Changes to an antibody Fv against an ACT domain-containing protein

Target, an ACT domain-containing protein from an Elusimicrobiota bacterium: MKIKAVDCLEWKAPNKPGELLRFAAAFKKKGVDMDILWNCGPHGLIGGAAKKPAKLAAALKELGVQAQACTGFHIMGKDKAGALVKVFEKLSAAGINVDFCTALAAKGKFAAVVWVKDGDVAMARKALKA

Starting Fv, with each chain numbered sequentially from its first residue: VH: EVKLHQSGAELVNPGASVKISCKAPGYPDTSNEMEWVKQRPGHGLEWIGEIHTNFLVANYNEKFKDKATFTADTSSNTAYMQLSSLTSDDSAVYYCAKEGFDYWGQGTTVTVSS VL: DIELTQSPSSMYASLGERVTITCKASQDIENKLNWFQQKPGKSPKTLIYHASHLEDGVPSRFSGSGSGQDYSLIISSLEFEDMGIYYCLQLEEKPRTFGGGTKLELK

Folding the sequences together gives this model.
């Protein structure tokens, strides 16, 4: 199991049809290759990480978007039961709440990203050795 | 183990500008957020703000938004803070630190001549 | 902005004495509090992070406690090298804010 801290940007957008398409189309046009993309529609929040972080930042600036940096903890490994339990145990022992988590499994592998509050990121890096 | 190296002391005239550098080691890379802190003799510590060196996204303490400007060079792992329109109140030691403030630079003394 | 009030602002203590320095926040900061030591002419050195976690290489006589708005730094048996100024810092929100400092001097 491999854990790595990943630089992400998040920004607000209206929660209406076509908004996610607007960003995805702009990223395609500008050659922004996203590794992570998430959307929380009720909060009007979009975020992600790109292979070339500076390209993502520039694209959002051209779109007139105020983005803020955040840190995700990317977890990769074999798809087996309880793989994330070790990660959650480490964060719990450090007193860190998980703010958001997403995980996908495919073809015997899994990938997950875990987010914590801004003030907990430095502690989470220590707890996860990331 | 992680060492932040700041540029040397500056003696400057009132009204001038100064640019302080803070270089992080390229490995191990622990964070791309750099914090800036001011310390005047007898006045404690004040947070100036921070910059994410890969995104070039900055957050300023409102108190310093018209005084400090952050920039960075991602290829050299170096963050910069420019202080403008210097007055005697700007005479201080300025520190950089990593996110979470676990690692601090050695400090850069700025002296504004009277 | 979150205000941090340190007490005392300065103190004298004897070798071997138990020392307690407090930091009170103007609101709940959810244990997002660091403690630093600064010796004359040196940059700050982190002692405690996240209210109670001891930084690597810091002597075990240092400890941190507290929650919510009320936090303490404790030196169980004061040693000569512990003289200096101690600061707290909150990481709950921006702007980040520091306590006013506590100067610790040998009696």
């Amino acid at each position: 199991m491999k854990i790595k801290a990943v630089d992400c940007l998040e920004w607000k957008a209206p929660n209406k049809p076509g908004e996610l398409l607007r960003f995805a189309a702009a990223f395609k046009k500008k050659g922004v290759d996203m590794d992570i993309l998430w959307n929380c529609g009720p909060h009007g929040l979009i975020g992600g990480a790109a292979k070339k972080p500076a390209k993502l930042a520039a694209a959002l600036k051209e779109l007139g978007v105020q983005a803020q940096a955040c840190t995700g903890f990317h977890i990769m490994g074999k798809d087996k039961a309880g793989a994330l339990v070790k990660v959650f145990e480490k964060l719990s022992a450090a007193g860190i709440n998980v703010d958001f988590c997403t995980a996908l499994a495919a073809k015997g592998k899994f990938a997950a990203v875990v987010w914590v509050k801004d003030g907990d990121v430095a502690m989470a890096r220590k707890a996860l050795k990331a | 183990e992680v060492k932040l190296h700041q540029s040397g002391a500056e003696l400057v005239n009132p009204g001038a500008s100064v640019k302080i550098s803070c270089k992080a080691p390229g490995y191990p890379d622990t964070s791309n957020e750099m914090e800036w802190v001011k310390q005047r003799p007898g006045h404690g510590l004040e947070w100036i703000g921070e910059i994410h060196t890969n995104f070039l996204v900055a957050n300023y303490n409102e108190k310093f938004k018209d005084k400090a400007t952050f920039t960075a060079d991602t290829s050299s792992n170096t963050a910069y803070m420019q202080l403008s329109s210097l007055t005697s109140d700007d005479s201080a030691v300025y520190y950089c630190a990593k996110e979470g403030f676990d690692y601090w630079g050695q400090g850069t003394t700025v002296t504004v001549s009277s | 902005d979150i205000e941090l009030t340190q007490s005392p602002s300065s103190m004298y203590a004897s070798l071997g004495e138990r020392v307690t320095i407090t930091c009170k926040a103007s609101q709940d900061i959810e244990n997002k509090l660091n403690w630093f030591q600064q010796k004359p002419g040196k940059s700050p050195k982190t002692l405690i992070y996240h209210a109670s976690h001891l930084e690597d290489g810091v002597p075990s006589r240092f400890s941190g406690s507290g929650s919510g708005q009320d936090y303490s730094l404790i030196i169980s048996s004061l040693e000569f090298e512990d003289m200096g100024i101690y600061y707290c810092l909150q990481l709950e929100e921006k702007p980040r804010t520091f306590g006013g400092g506590t100067k610790l001097e040998l009696k």

All structures here, and all judgments of whether a change helps, hurts or preserves binding, are computed rather than measured.

1. The first variant changes heavy phenylalanine 55 to tryptophan and light arginine 96 to leucine. In predicted binding, it is a large step backward from the starting design. Heavy Phe55, in CDR-H2, lies against a mostly nonpolar target patch of Asp7, Cys8, Leu9, Pro53, Ala57 and Ala69, while light Arg96, in CDR-L3, forms a salt bridge with target Asp118. The variant cannot be placed reliably on the target. Extra ring bulk or the lost charge could be responsible, and the starting sequence remains the working design.

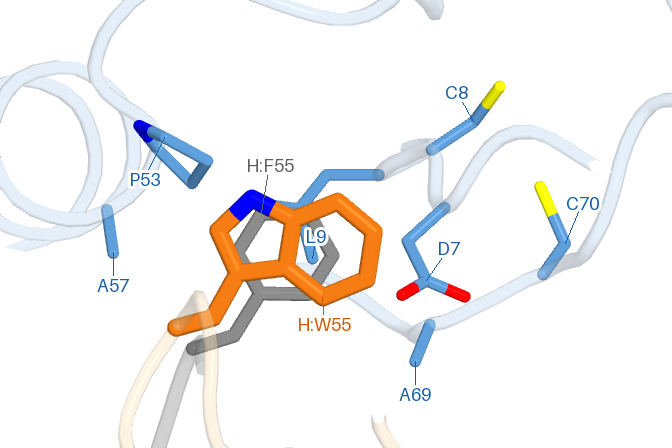
Heavy phenylalanine 55 to tryptophan near target Asp7, Leu9, Pro53 and Ala69, with the old side chain gray, the new one orange and target residues blue. Throughout, dashed lines are the polar contacts of just the one model drawn; the text follows the consensus of the predictions, so the two can differ.

2. Heavy valine 57 to tyrosine sends predicted affinity sharply down. Val57, in CDR-H2, only grazes target Leu9, Ala67, Gln68 and Ala69. With tyrosine, no dependable complex emerges, so the new contacts are unknown. One possibility is that a large ring does not fit where valine already reaches the surface.

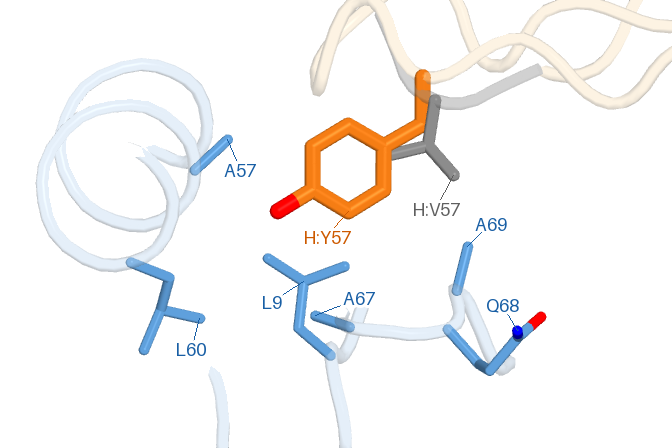
Heavy valine 57 to tyrosine, with target Leu9, Ala67, Gln68 and Ala69.

3. This variant combines heavy serine 31 to aspartate with heavy phenylalanine 55 to tyrosine. Its predicted effect is to reduce binding greatly. Ser31, in CDR-H1, has only a glancing contact with target Arg125, and the variant's position on the target is too uncertain to show whether aspartate pairs with that charge. Tyrosine adds a hydroxyl that may be hard to accommodate in the patch around heavy Phe55, but neither change can be blamed separately.

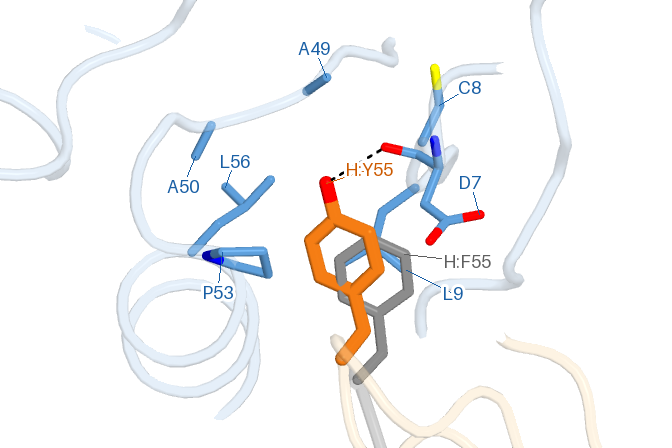
Heavy phenylalanine 55 to tyrosine, with target Asp7, Cys8, Leu9 and Pro53.

4. Heavy glutamate 99 to lysine is predicted to be neither a gain nor a loss. Glu99, in CDR-H3, forms a salt bridge with target Arg125 but also sits near the like charge of target Asp118. Lysine bridges to Asp118 instead and keeps the contact with target Val121. With both charges nearby on the target, reversing this one may simply trade partners. The working design keeps glutamate.

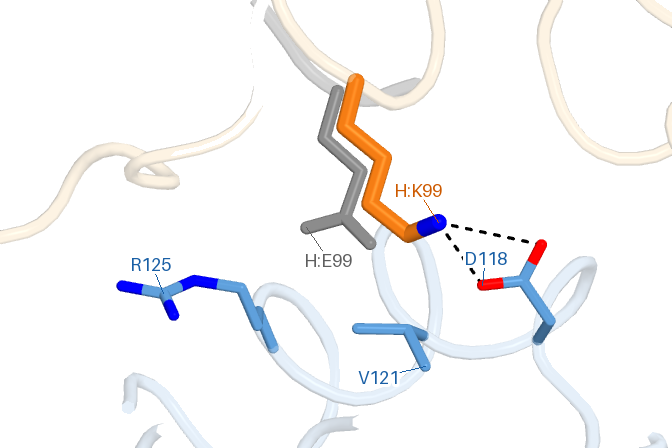
Heavy glutamate 99 to lysine, with target Asp118, Val121 and Arg125.

5. For heavy glutamate 99 to aspartate, predicted affinity stays about the same. The shorter acid just brushes target Ala122, giving up the Arg125 bridge and the Val121 contact while escaping the repulsion from Asp118. This suggests that the charge at heavy position 99 contributes little on balance, and the change is not kept.

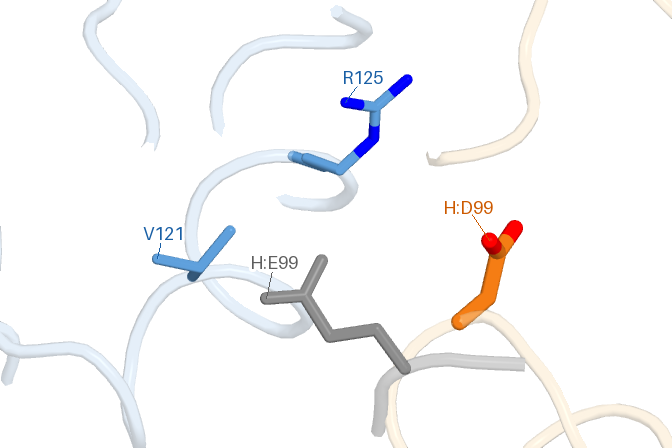
Heavy glutamate 99 to aspartate, with target Val121 and Arg125.

6. Changing light lysine 32 to arginine improves modelled binding. Lys32, in CDR-L1, rests against target Gly119. Arginine spreads across target Lys117, Gly119 and Asp120 and forms a salt bridge with Asp120, although it also approaches the positive charge of Lys117. Elsewhere, light Glu92 gains a salt bridge to Lys117, and heavy Glu99 no longer sits close to target Asp118. The broad guanidinium group probably covers this stretch and reaches its acid better than lysine does. This variant becomes the working design.

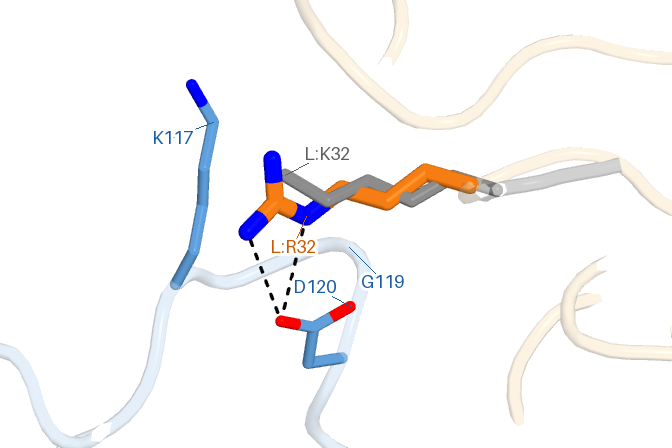
Light lysine 32 to arginine, with target Lys117, Gly119 and Asp120.

7. Heavy phenylalanine 55 to tryptophan, now made alone, is a large predicted step backward from the working design. Tryptophan still meets target Asp7, Cys8, Leu9, Pro53 and Ala57, but it loses Ala69, and heavy Asn59 loses its hydrogen bond to target Gln68. The larger ring may be shifting CDR-H2 away from that strand. This change could account for the result of variant 1 by itself, so the importance of light Arg96 remains open.

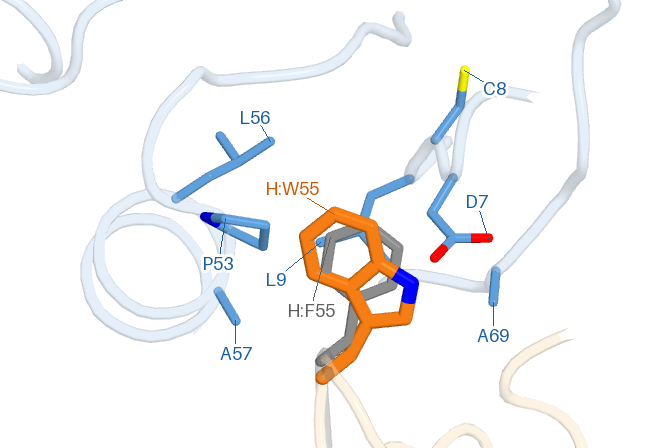
Heavy phenylalanine 55 to tryptophan, with target Asp7, Leu9, Pro53, Ala57 and Ala69.

8. With heavy asparagine 32 to threonine, predicted affinity goes down. Asn32, in CDR-H1, hydrogen-bonds to target Asp7, whereas threonine only skims that residue. The bond from heavy Asn59 to target Gln68 also disappears. Threonine can donate a hydrogen bond, but its shorter, branched side chain seems unable to put the donor in the right place.

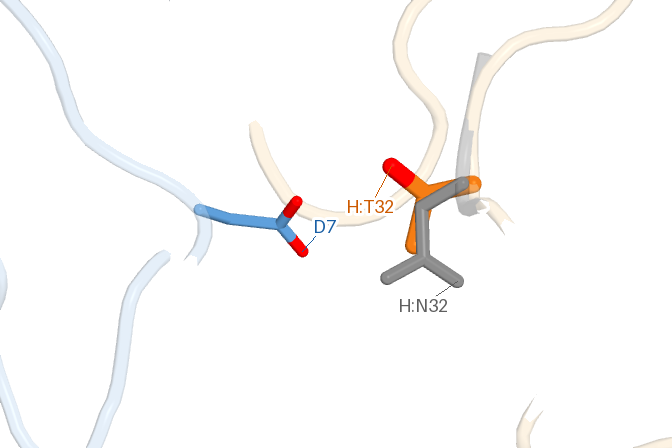
Heavy asparagine 32 to threonine, with target Asp7.

9. Light arginine 32 to serine is expected to reduce binding greatly. The variant has no trustworthy bound arrangement. Serine lacks the charge that pairs with target Asp120 and is probably too short to cover Lys117 and Gly119. Together with variant 6, this points to a need for a long, positive side chain here, and arginine stays.

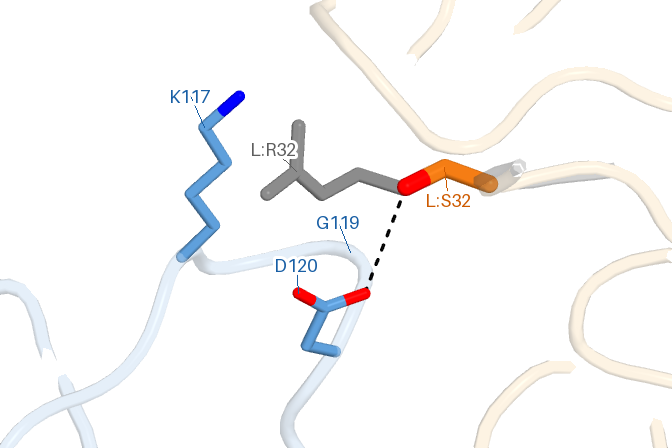
Light arginine 32 to serine, with target Lys117, Gly119 and Asp120.

10. In predicted binding, heavy phenylalanine 55 to leucine is about level with the working design. Leucine keeps the contacts with target Asp7, Leu9, Pro53 and Ala69 and gives up Cys8 and Ala57. Aromaticity therefore looks dispensable, provided the side chain is hydrophobic and not too large. Phenylalanine is retained.

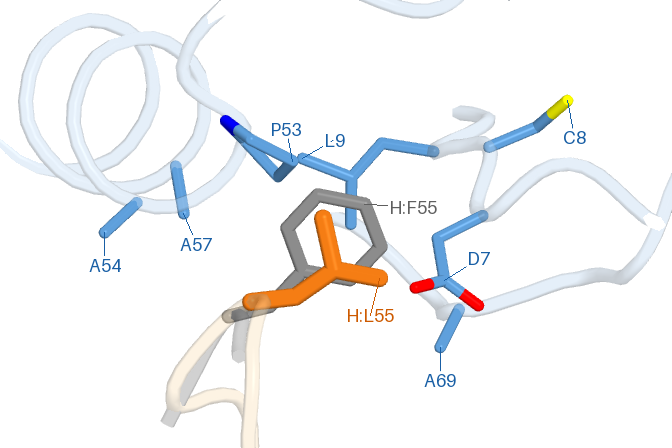
Heavy phenylalanine 55 to leucine, with target Asp7, Leu9, Pro53 and Ala69.

11. Computed affinity falls for heavy asparagine 32 to tyrosine. The hydrogen bond to target Asp7 is lost, and tyrosine finds no lasting contact with the target in exchange. Its hydroxyl, at the far end of a rigid ring, is apparently no substitute for the compact amide.

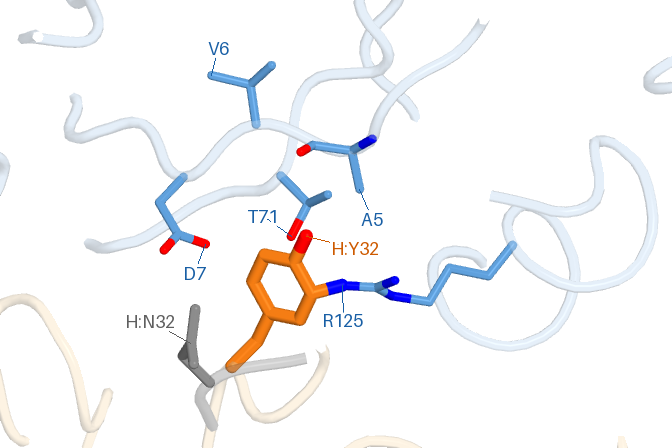
Heavy asparagine 32 to tyrosine, with target Val6, Asp7, Thr71 and Arg125.

12. Heavy asparagine 32 to glutamate also reduces predicted binding. Glutamate makes only marginal contact with target Asp7. A charged carboxylate has no hydrogen to donate and would tend to repel that acid, though the missing hydrogen bond, shared with the threonine and tyrosine variants, is the simpler explanation.

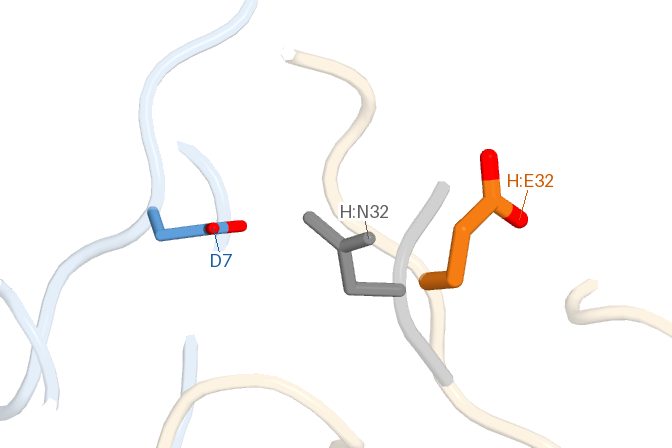
Heavy asparagine 32 to glutamate, with target Asp7.

13. Heavy asparagine 54 to leucine is a predicted improvement over the working design. Asn54, in CDR-H2, hydrogen-bonds to target Asp7, and leucine exchanges that bond for contact with target Pro53. This plausibly extends the hydrophobic surface that neighboring heavy Phe55 presents. The lost bond may be affordable because heavy Asn32 and His52 also serve Asp7. Leu54 joins the working design.

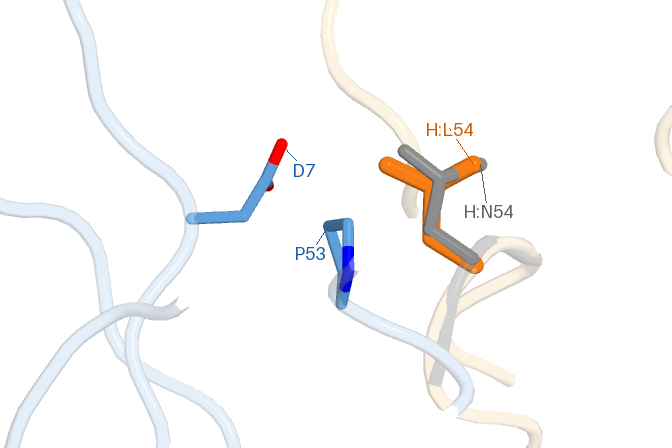
Heavy asparagine 54 to leucine, with target Asp7 and Pro53.

14. The next variant changes heavy glutamate 99 to asparagine and heavy aspartate 102 to leucine, both in CDR-H3. Predicted affinity goes up. By now Glu99 only grazes target Ala122, and asparagine is similarly peripheral, near Ala122 and Arg125. Asp102 forms a salt bridge with target Lys126, whereas leucine settles against Ala122, and light Asp56 gains a bridge to Lys126. Heavy Thr30 also gains a hydrogen bond to target Arg125, and heavy Leu54 a contact with target Asp7. Adding nonpolar contact on the helix while Lys126 stays paired may explain the gain, but neither change is tested alone. Both are carried forward.

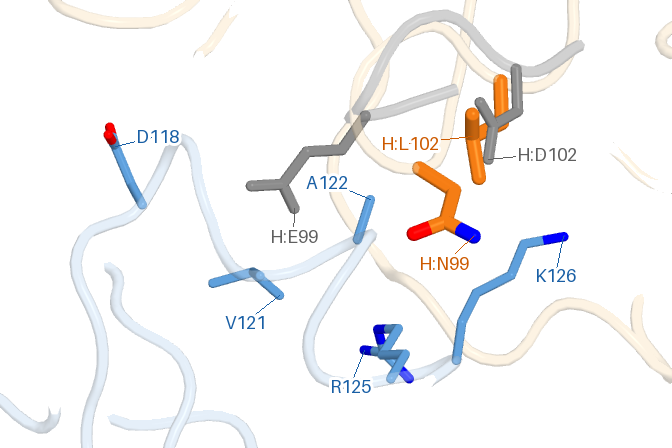
Heavy aspartate 102 to leucine and glutamate 99 to asparagine, with target Ala122, Arg125 and Lys126.

15. Heavy leucine 56 to glycine does essentially nothing to modelled binding. Although the position lies in CDR-H2 beside Phe55, neither residue makes a persistent contact with the target, which fits the neutral result. The working design keeps leucine.

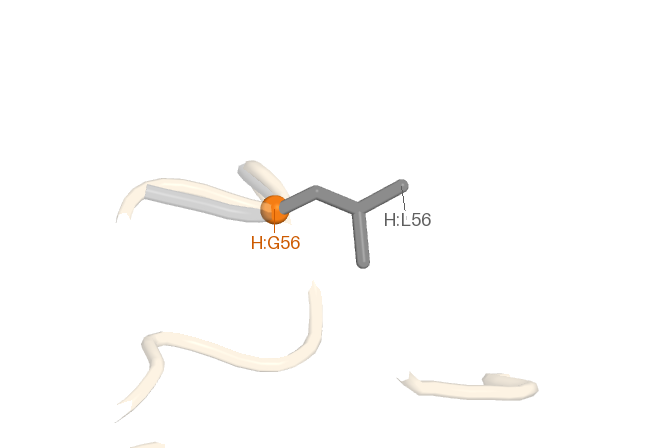
Heavy leucine 56 to glycine, with no target residue near enough to draw.

16. Heavy asparagine 32 to phenylalanine is a step backward in predicted binding. Asn32 both hydrogen-bonds to target Asp7 and nestles against it, while phenylalanine has no stable target contact. Heavy Thr30 loses its bond to target Arg125, and a new contact between heavy Leu102 and target Lys126 does not appear to compensate. As with every other replacement here, the drop accompanies loss of the bond to Asp7.

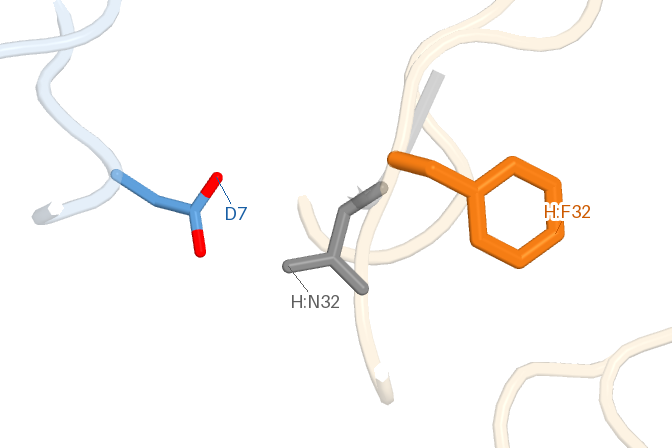
Heavy asparagine 32 to phenylalanine, with target Asp7.

The best design overall is variant 14, which carries light Arg32 and heavy Leu54, Asn99 and Leu102. It has a confidently modelled interface and is predicted to bind far better than the starting design.

Final sequence: VH: EVKLHQSGAELVNPGASVKISCKAPGYPDTSNEMEWVKQRPGHGLEWIGEIHTLFLVANYNEKFKDKATFTADTSSNTAYMQLSSLTSDDSAVYYCAKNGFLYWGQGTTVTVSS VL: DIELTQSPSSMYASLGERVTITCKASQDIENRLNWFQQKPGKSPKTLIYHASHLEDGVPSRFSGSGSGQDYSLIISSLEFEDMGIYYCLQLEEKPRTFGGGTKLELK

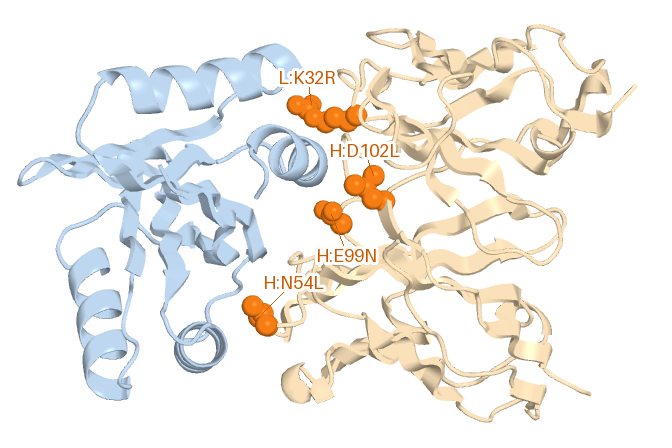
The whole final complex, with the target pale blue, the binder pale orange and the side chains that differ from the start as orange spheres.

The predictions favor a binder that engages two regions of this target. Around target Asp7, Leu9, Pro53 and Ala69, they favor medium-sized hydrophobic side chains: leucine at heavy 54 and phenylalanine or leucine at heavy 55. Asp7 also needs a well-placed hydrogen-bond donor, and asparagine at heavy 32 does better than every replacement tried. Heavy His52 and Asn59 add bonds to target Asp7 and Gln68, though neither is varied.

From target Lys117 to Lys126, the predictions favor matched charges with nonpolar contact between them. Arginine at light 32, paired with target Asp120, has the clearest support. In the final model, light Glu92 pairs with target Lys117, light Lys94 and Arg96 with Asp118, and light Glu55 and Asp56 with Lys126, while light Tyr49, His50 and His53 cover Met123. None of these supporting residues is tested alone. Heavy Leu102, against target Ala122, is favored together with heavy Asn99. Heavy 99 otherwise tolerates either charge, and heavy 56 tolerates losing its side chain.

The changes to avoid, by these predictions, are tryptophan and possibly tyrosine at heavy 55, tyrosine at heavy 57, a short neutral residue such as serine at light 32, and any replacement at heavy 32 that gives up the hydrogen bond to target Asp7.